Recognition of a Mesonia ribonuclease P protein by a nanobody

A phenylalanine on a helix, set among aliphatic side chains and ringed by lysines and arginines, marks this site on the ribonuclease P protein component from Mesonia. The binder is a nanobody (VHH), and both chains are numbered sequentially, without an antibody numbering scheme.

Target sequence: MKKTLGKDQRLKSKTAIKALFENGETQKKFPLRMVYKPAFKKDQEAPKIMVSVPKRNFKLAVDRNRIKRQIREAYRLQKDQVKLHKNYNILFIFLGNRKQTSTTISKAMQQLLIEFNKKV

Starting nanobody: QVQLVESGGGLVQTGDSLRLSCAASGRGVSRLFMGWFRQAPGKERELVAAITPDDEDKYYADFAKGRFTISRDNAKNMLYLRMSSLKPEDTAVYYCAANPLNAIHSPGKLKIYWGQGTQVTVSS

In silico complex, binder last:
């Protein structure tokens, strides 16, 4: 099982930003929000993801980047444990106003991916 | 509830500059993921520019790169689009749009707020 998150699985910022203004689906499991929309291109081998940590909750870039890494790591380790539909673009947004443990983020990620798989 | 009111549109000549403004009011306006869309007659609405809540990312459509600048003044709850080197092809109704991402316990579809739009007409 491949547990990497290569650039073919990273969502380009243009596509992630557009997903916020389309009729996409959203689910929440604190401290994460998941926004997803069917991908237009049919050449995807896996879902493409982007991670956002709102600056208004964390003024220091180092803190935002640490949280982004925690979210990406949780996704990287769990994406192949569930059968994810390949033709989706996914945006994860951090909702917390304070740092969270990797365990807390991983639990939220697990619940989001399971629920995503049920709906798609 | 978020309300968006655009202003600054008008009739200008090719090569002119124009600044559009969007006043945001309501609960949570400082946390908005915001953007500008445009719709020309007979065309679908298209994203022009957007700014993420963390201010780390700005998006510009290919036709806007190098000519348009999106900016935000959080103290005044204002979103701006500065347009320069305007072309007749830029003629459209321009819309302010926002997504208040802080609804912690609201699963479902995204809620997008739209302004009424402001007309920009660029003559030859």
């Amino acid at each position: 099982m491949k547990k990497t998150l290569g650039k073919d699985q990273r969502l380009k910022s243009k596509t992630a930003i557009k997903a916020l203004f389309e009729n996409g689906e959203t689910q929440k499991k604190f401290p994460l929000r998941m926004v997803y929309k069917p991908a237009f291109k049919k050449d995807q081998e896996a879902p493409k993801i982007m991670v956002s940590v709102p600056k208004r909750n964390f003024k220091l870039a180092v803190d935002r980047n640490r949280i982004k890494r925690q979210i990406r790591e949780a996704y990287r380790l769990q994406k192949d444990q569930v059968k994810l539909h390949k033709n989706y673009n996914i945006l994860f947004i951090f909702l917390g106003n304070r740092k969270q443990t990797s365990t807390t983020i991983s639990k939220a990620m697990q619940q989001l991916l399971i629920e995503f798989n049920k709906k798609v | 509830q978020v309300q968006l009111v655009e202003s600054g549109g008008g009739l200008v000549q090719t090569g002119d500059s124009l600044r559009l403004s969007c006043a945001a009011s309501g609960r949570g306006v400082s946390r908005l993921f915001m953007g500008w869309f445009r719709q020309a007659p007979g065309k679908e609405r298209e994203l022009v520019a957007a700014i993420t809540p963390d201010d780390e990312d700005k998006y510009y459509a290919d036709f806007a790169k190098g000519r348009f600048t999106i900016s935000r003044d959080n103290a005044k709850n204002m979103l701006y689009l500065r347009m320069s080197s305007l072309k007749p092809e830029d003629t459209a109704v321009y819309y302010c749009a926002a997504n208040p991402l802080n609804a912690i316990h609201s699963p479902g579809k995204l809620k997008i707020y739209w302004g009424q739009g402001t007309q920009v007409t660029v003559s030859s």

The phenylalanine is target F21, and in the starting model it is surrounded by binder F37, A97 and I112. In CDR2, D54 forms a salt bridge with target K68, and E56 with target R64 and K68. The CDR3 backbone makes hydrogen bonds to target G24, T26 and R33.

All structures here are computed, and every outcome rests on a predicted interface rather than a measured affinity. Each step is compared with the baseline, the best design so far.

Step 1. P107Q, in CDR3, leaves predicted binding about the same. The proline only grazes target T26, and the glutamine finds no lasting partner. Neither the rigid ring nor the flexible amide seems to contribute much at this edge of the interface, and the starting design remains the baseline.

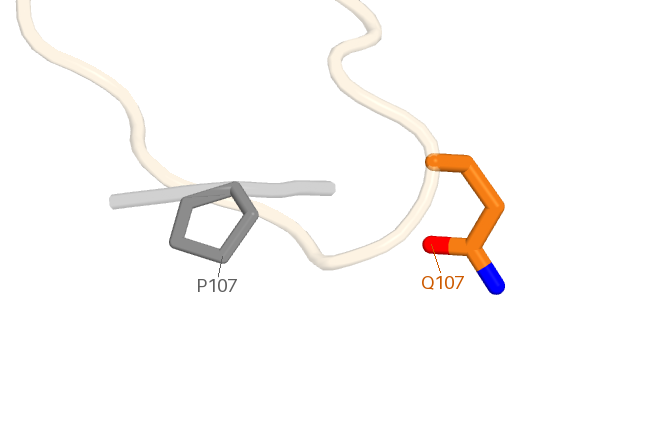
P107Q with the old binder laid onto the new pose, the old side chain gray and the new one orange; target residues, blue in close-ups, are here too distant to be drawn. These views use one predicted model apiece and draw its polar contacts as dashes; the description keeps to bonds found in a majority of the models.

Step 2. D54M, in CDR2, is predicted to impair binding. The aspartate lies against target K55 and pairs with target K68, a salt bridge that neutral methionine cannot form. Loss of the charge is a plausible cause, although the mutant cannot be placed on the target with confidence. D54 is kept.

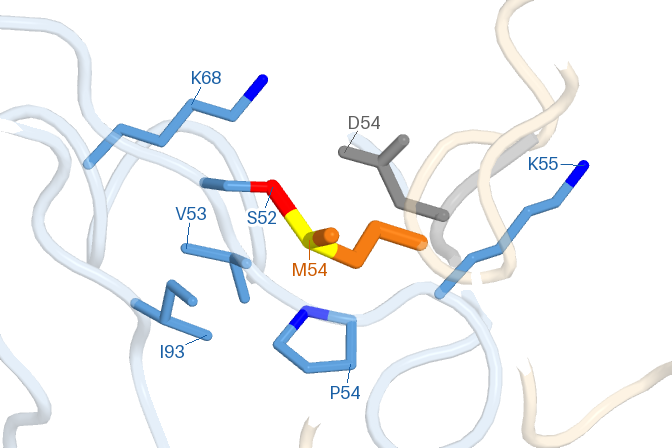
D54M, shown with target residues including P54, K55 and K68.

Step 3. G35Y, in CDR1, gives a poorer predicted binder. The glycine sits just within reach of target F21, and the tyrosine variant has no reliable pose. Because other binder residues already surround F21, a large ring may crowd the space that the target's own ring needs. The mutation is dropped.

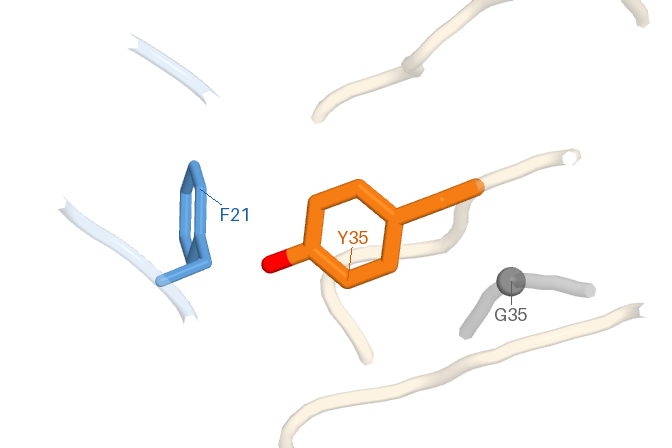
G35Y beside target F21.

Step 4. The predicted effect of D54I is negative. The model reaches no confident arrangement of the complex, so the new contacts are unknown. Branched isoleucine and flexible methionine both fall short of aspartate, which suggests that the missing charge opposite target K68 matters more than the shape of the replacement. The baseline is unchanged.

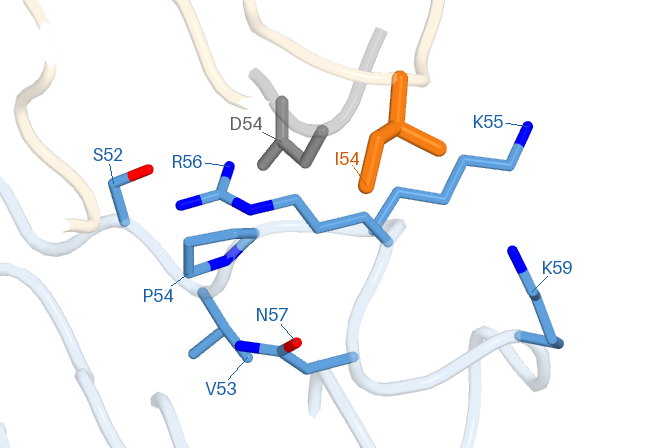
D54I laid onto the earlier design's pose, with target residues including S52, P54, K55 and R56.

Step 5. With T52M, in CDR2, the nanobody is predicted to bind more tightly. Threonine rests against target I17, whereas methionine keeps that contact and also reaches target M50 and L91. Its longer, nonpolar chain probably covers a hydrophobic patch that threonine cannot span. Elsewhere, binder N74 meets target R56, and binder S106 gains a hydrogen bond to the backbone of target K28. The T52M design becomes the baseline.

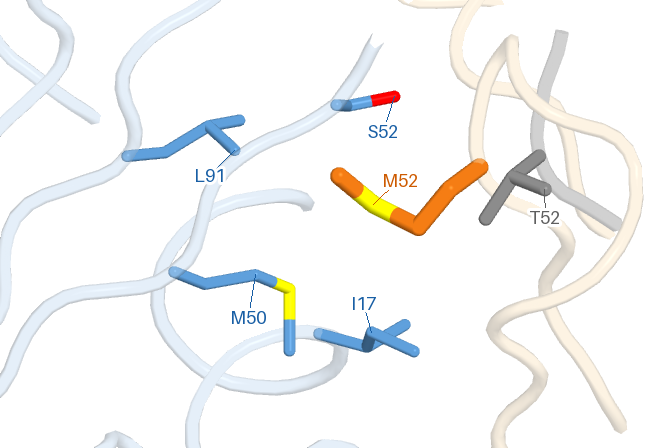
T52M among target I17, M50, S52 and L91.

Step 6. G108S, in CDR3, is predicted to impair binding. The glycine backbone is hydrogen-bonded to the backbone of target T26, while serine loses that bond and merely brushes target T26 and R33. New contacts appear around target L20, but hydrogen bonds to target K28, K55 and R56 disappear. Glycine may allow a loop conformation or a close approach that even a small side chain disturbs, and it is retained.

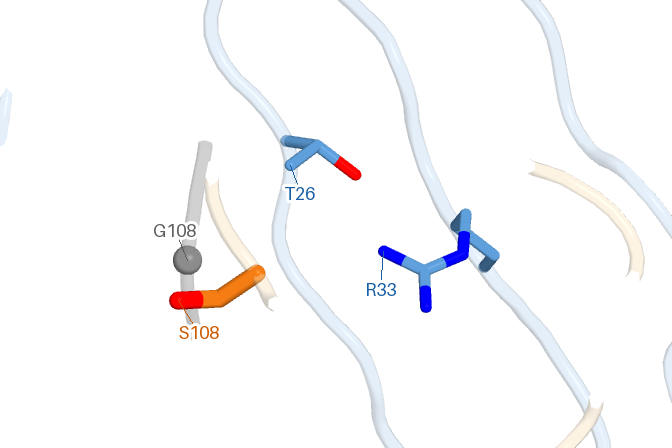
G108S near target T26 and R33, with the old binder laid onto the new pose.

Step 7. The CDR3 mutation L101M yields a poorer predicted binder. Both residues touch target I93 and bond through their backbone to target R33, and methionine adds a contact with target V35. Binder Y59 also gains target M50, but binder F33, M52 and N74 lose target L20, I17 and R56, respectively. The local contacts do not explain the outcome, and the cost may lie in these wider adjustments. L101 stays.

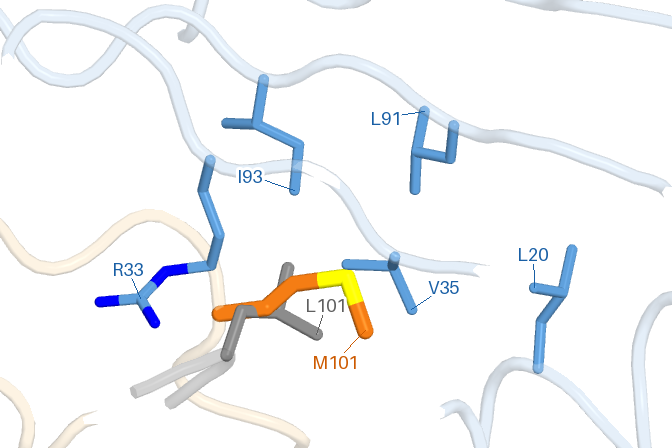
L101M with target L20, R33, V35, L91 and I93.

Step 8. For D57G, in CDR2, the predicted effect is negative. The aspartate makes only glancing contact with target S13, I17 and M50, and glycine with I17 alone. Nearby, binder P53 loses its backbone hydrogen bond to target K55, while binder F33 trades target I17 for I93. Glycine may loosen the loop, and it also removes a negative charge near a basic surface. The mutation is not carried forward.

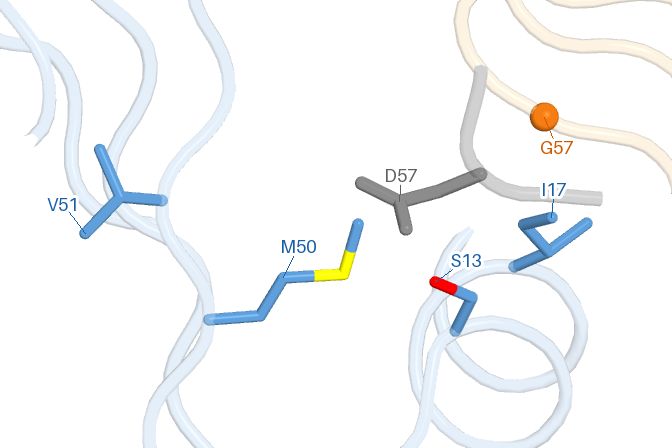
D57G with target S13, I17, M50 and V51.

Step 9. A50L in CDR2 and K109R in CDR3 are together predicted to improve binding greatly. Alanine scarcely reaches target I17 and F21, whereas leucine lies against I17, K18 and F21, apparently filling a gap along the helix. Arginine keeps the lysine's contact with target E25 and adds a hydrogen bond to the backbone of target N23, although it comes near the like charge of target K37. Among other shifts, binder R31 meets target P54, the backbone of binder Y60 bonds to target K14, and binder M52 gives up target I17. Neither mutation is tested alone, so the credit cannot be divided. Both join T52M in the baseline.

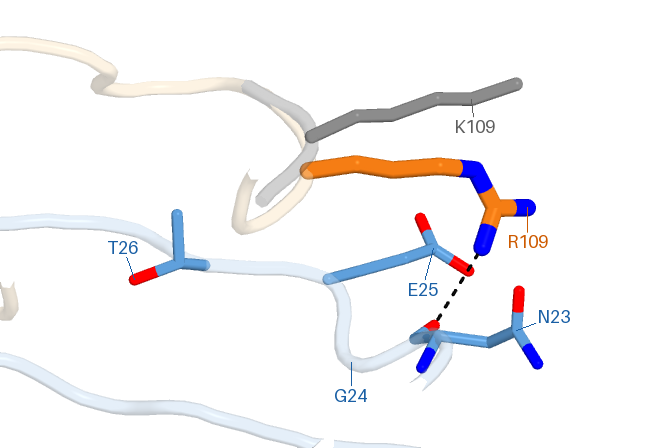
K109R with target N23, G24, E25 and T26.

Step 10. I112F, in CDR3, makes a far poorer predicted binder. Phenylalanine touches target F21 and E22 just as isoleucine does, so its partners alone do not account for the large drop. Farther away, binder Y60 and A103 lose their backbone hydrogen bonds to target K14 and R33. The bulkier ring may keep the rest of the nanobody from seating fully. I112 is kept.

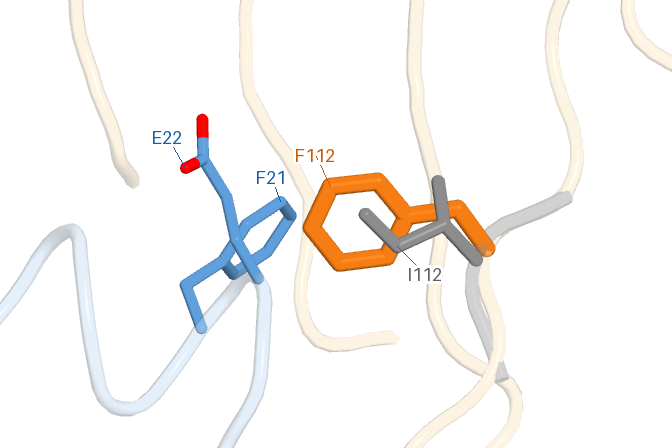
I112F against target F21 and E22.

Step 11. The R109I variant is predicted to bind more weakly. Arginine lies along target E25 and bonds to the backbone of target N23, while isoleucine holds no stable contact. Binder R31 also loses target L95. Removing the charge near target K37 evidently does not compensate, which suggests that this position suits a long hydrogen-bond donor. The comparison leaves open whether arginine surpasses the original lysine. R109 remains.

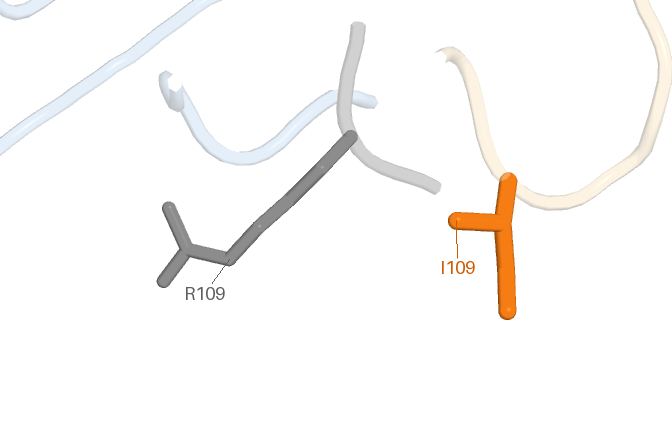
R109I with the old binder laid onto the new pose and no target residue near enough to be drawn.

Step 12. F33L in CDR1, combined with M52S, has a strongly negative predicted effect. In the baseline, binder F33 meets target F21, and binder M52 covers target M50 and L91. The double mutant has no dependable pose. Both mutations shrink side chains that face hydrophobic surface, so lost nonpolar contact is a likely cause, but either could be mainly responsible. Neither is adopted.

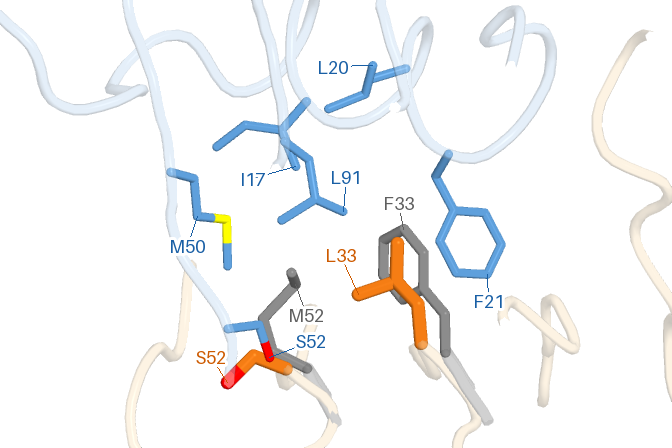
F33L and M52S with target residues including F21, M50 and L91.

Step 13. L50Q with R109Y is predicted to impair binding severely. The complex can no longer be modelled with confidence, so any explanation rests on the old contacts. Glutamine puts a polar amide where leucine meets target I17, K18 and F21, and tyrosine removes the positive charge beside target E25. Their separate costs are unknown, and the baseline stands.

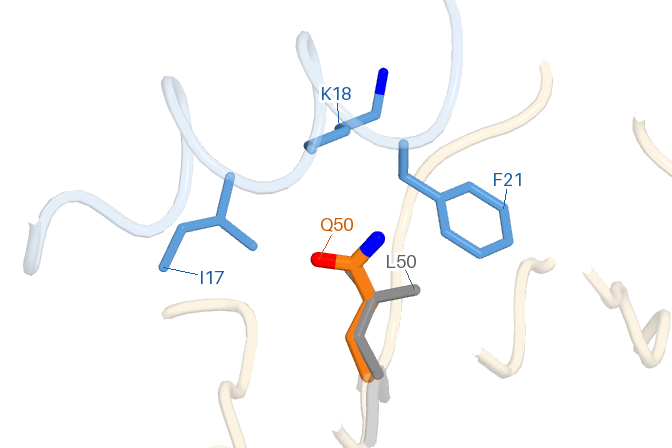
L50Q beside target I17, K18 and F21.

Step 14. The pair M52F and D54L gives a much poorer predicted binder. Phenylalanine keeps the contacts with target M50 and L91 and adds target S52. Leucine gives up the aspartate's salt bridge to target K68 and its backbone bond to target S52, instead touching target P54 and pairing backbones with target K55 and R56. The whole pose shifts, bringing new framework contacts with target K14 and K18 and separating binder R31 from target P54 and L95. The result agrees with the earlier hydrophobic replacements of D54, though M52F may share the blame. Both mutations are discarded.

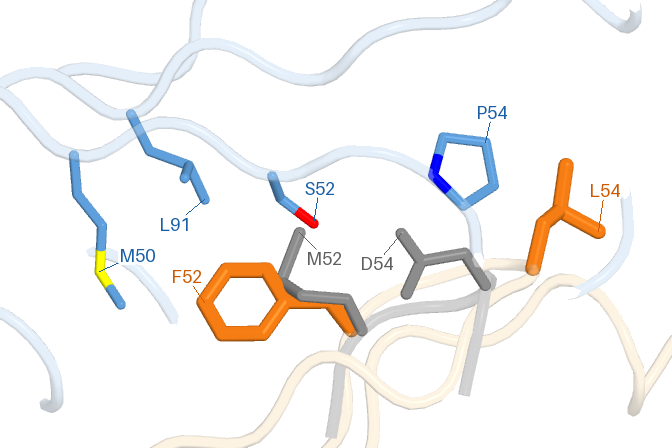
M52F and D54L with target M50, S52, P54 and L91, the old binder laid onto the new pose.

Step 15. With H105F, in CDR3, the nanobody is predicted to bind more weakly. The histidine's backbone accepts a hydrogen bond from target R33, whereas phenylalanine makes no persistent contact. Binder L101 and N102 gain target V35 and P54, but binder R31 loses target P54 and L95. Since the lost bond at position 105 belongs to the backbone, the side chain probably acts indirectly, through the shape of the loop. H105 is retained.

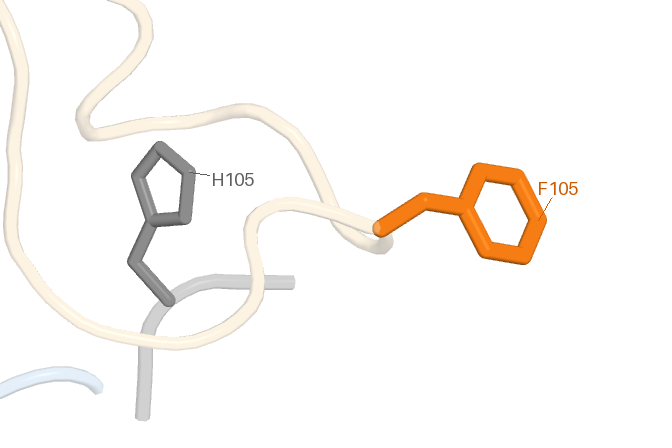
H105F with the old binder laid onto the new pose and no target residue within drawing distance.

Step 16. L50T together with I112K has a large negative predicted effect. Threonine still touches target F21 but no longer reaches target I17 or K18. Lysine stays against target E22 and bonds to its backbone, but leaves F21. Binder R31 and Y60 lose contacts too, while binder S30 gains a hydrogen bond to target R56. Each mutation takes nonpolar cover from the same helix, which probably outweighs the new polar bonds, although their shares cannot be separated. Neither is kept.

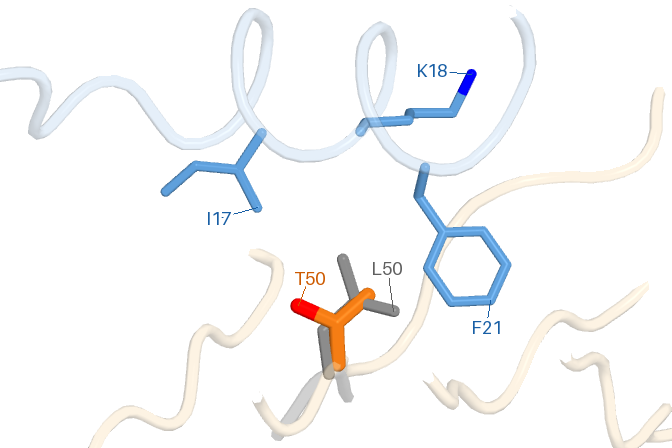
L50T beside target I17, K18 and F21.

The best design overall is the baseline set in step 9, which carries A50L, T52M and K109R. It is a far better predicted binder than the starting nanobody, and its modelled interface is moderately confident.

Final nanobody: QVQLVESGGGLVQTGDSLRLSCAASGRGVSRLFMGWFRQAPGKERELVALIMPDDEDKYYADFAKGRFTISRDNAKNMLYLRMSSLKPEDTAVYYCAANPLNAIHSPGRLKIYWGQGTQVTVSS

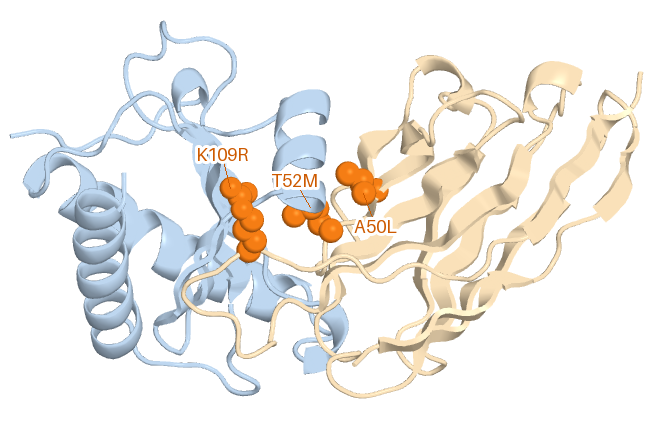
The final complex, with the target pale blue, the binder pale orange and the side chains from A50L, T52M and K109R as orange spheres.

The predictions favor a binder that fits nonpolar side chains closely over target I17, F21, M50 and L91. Binder L50 lies along the helix and M52 reaches the neighbouring strands, while F33, F37, A97 and I112 gather around target F21. The preference for methionine over threonine at binder position 52 rests on a single mutation, but those for L50 and F33 rest on paired ones. Smaller or more polar residues in this core fare poorly in the pairs tried. Added bulk has limits too: aromatic rings at binder positions 35 and 112 are disfavored, and leucine is preferred to methionine at 101.

Around the core, the predictions favor complementary charges and undisturbed loops. Acidic binder D54 and E56 face the basic patch at target R64 and K68, and hydrophobic replacements of D54 are best avoided. Binder position 109 suits a long, basic hydrogen-bond donor beside target N23 and E25. Binder D57, H105 and G108 are worth keeping, probably because they support the loop shapes through which the nanobody's backbone bonds to the target.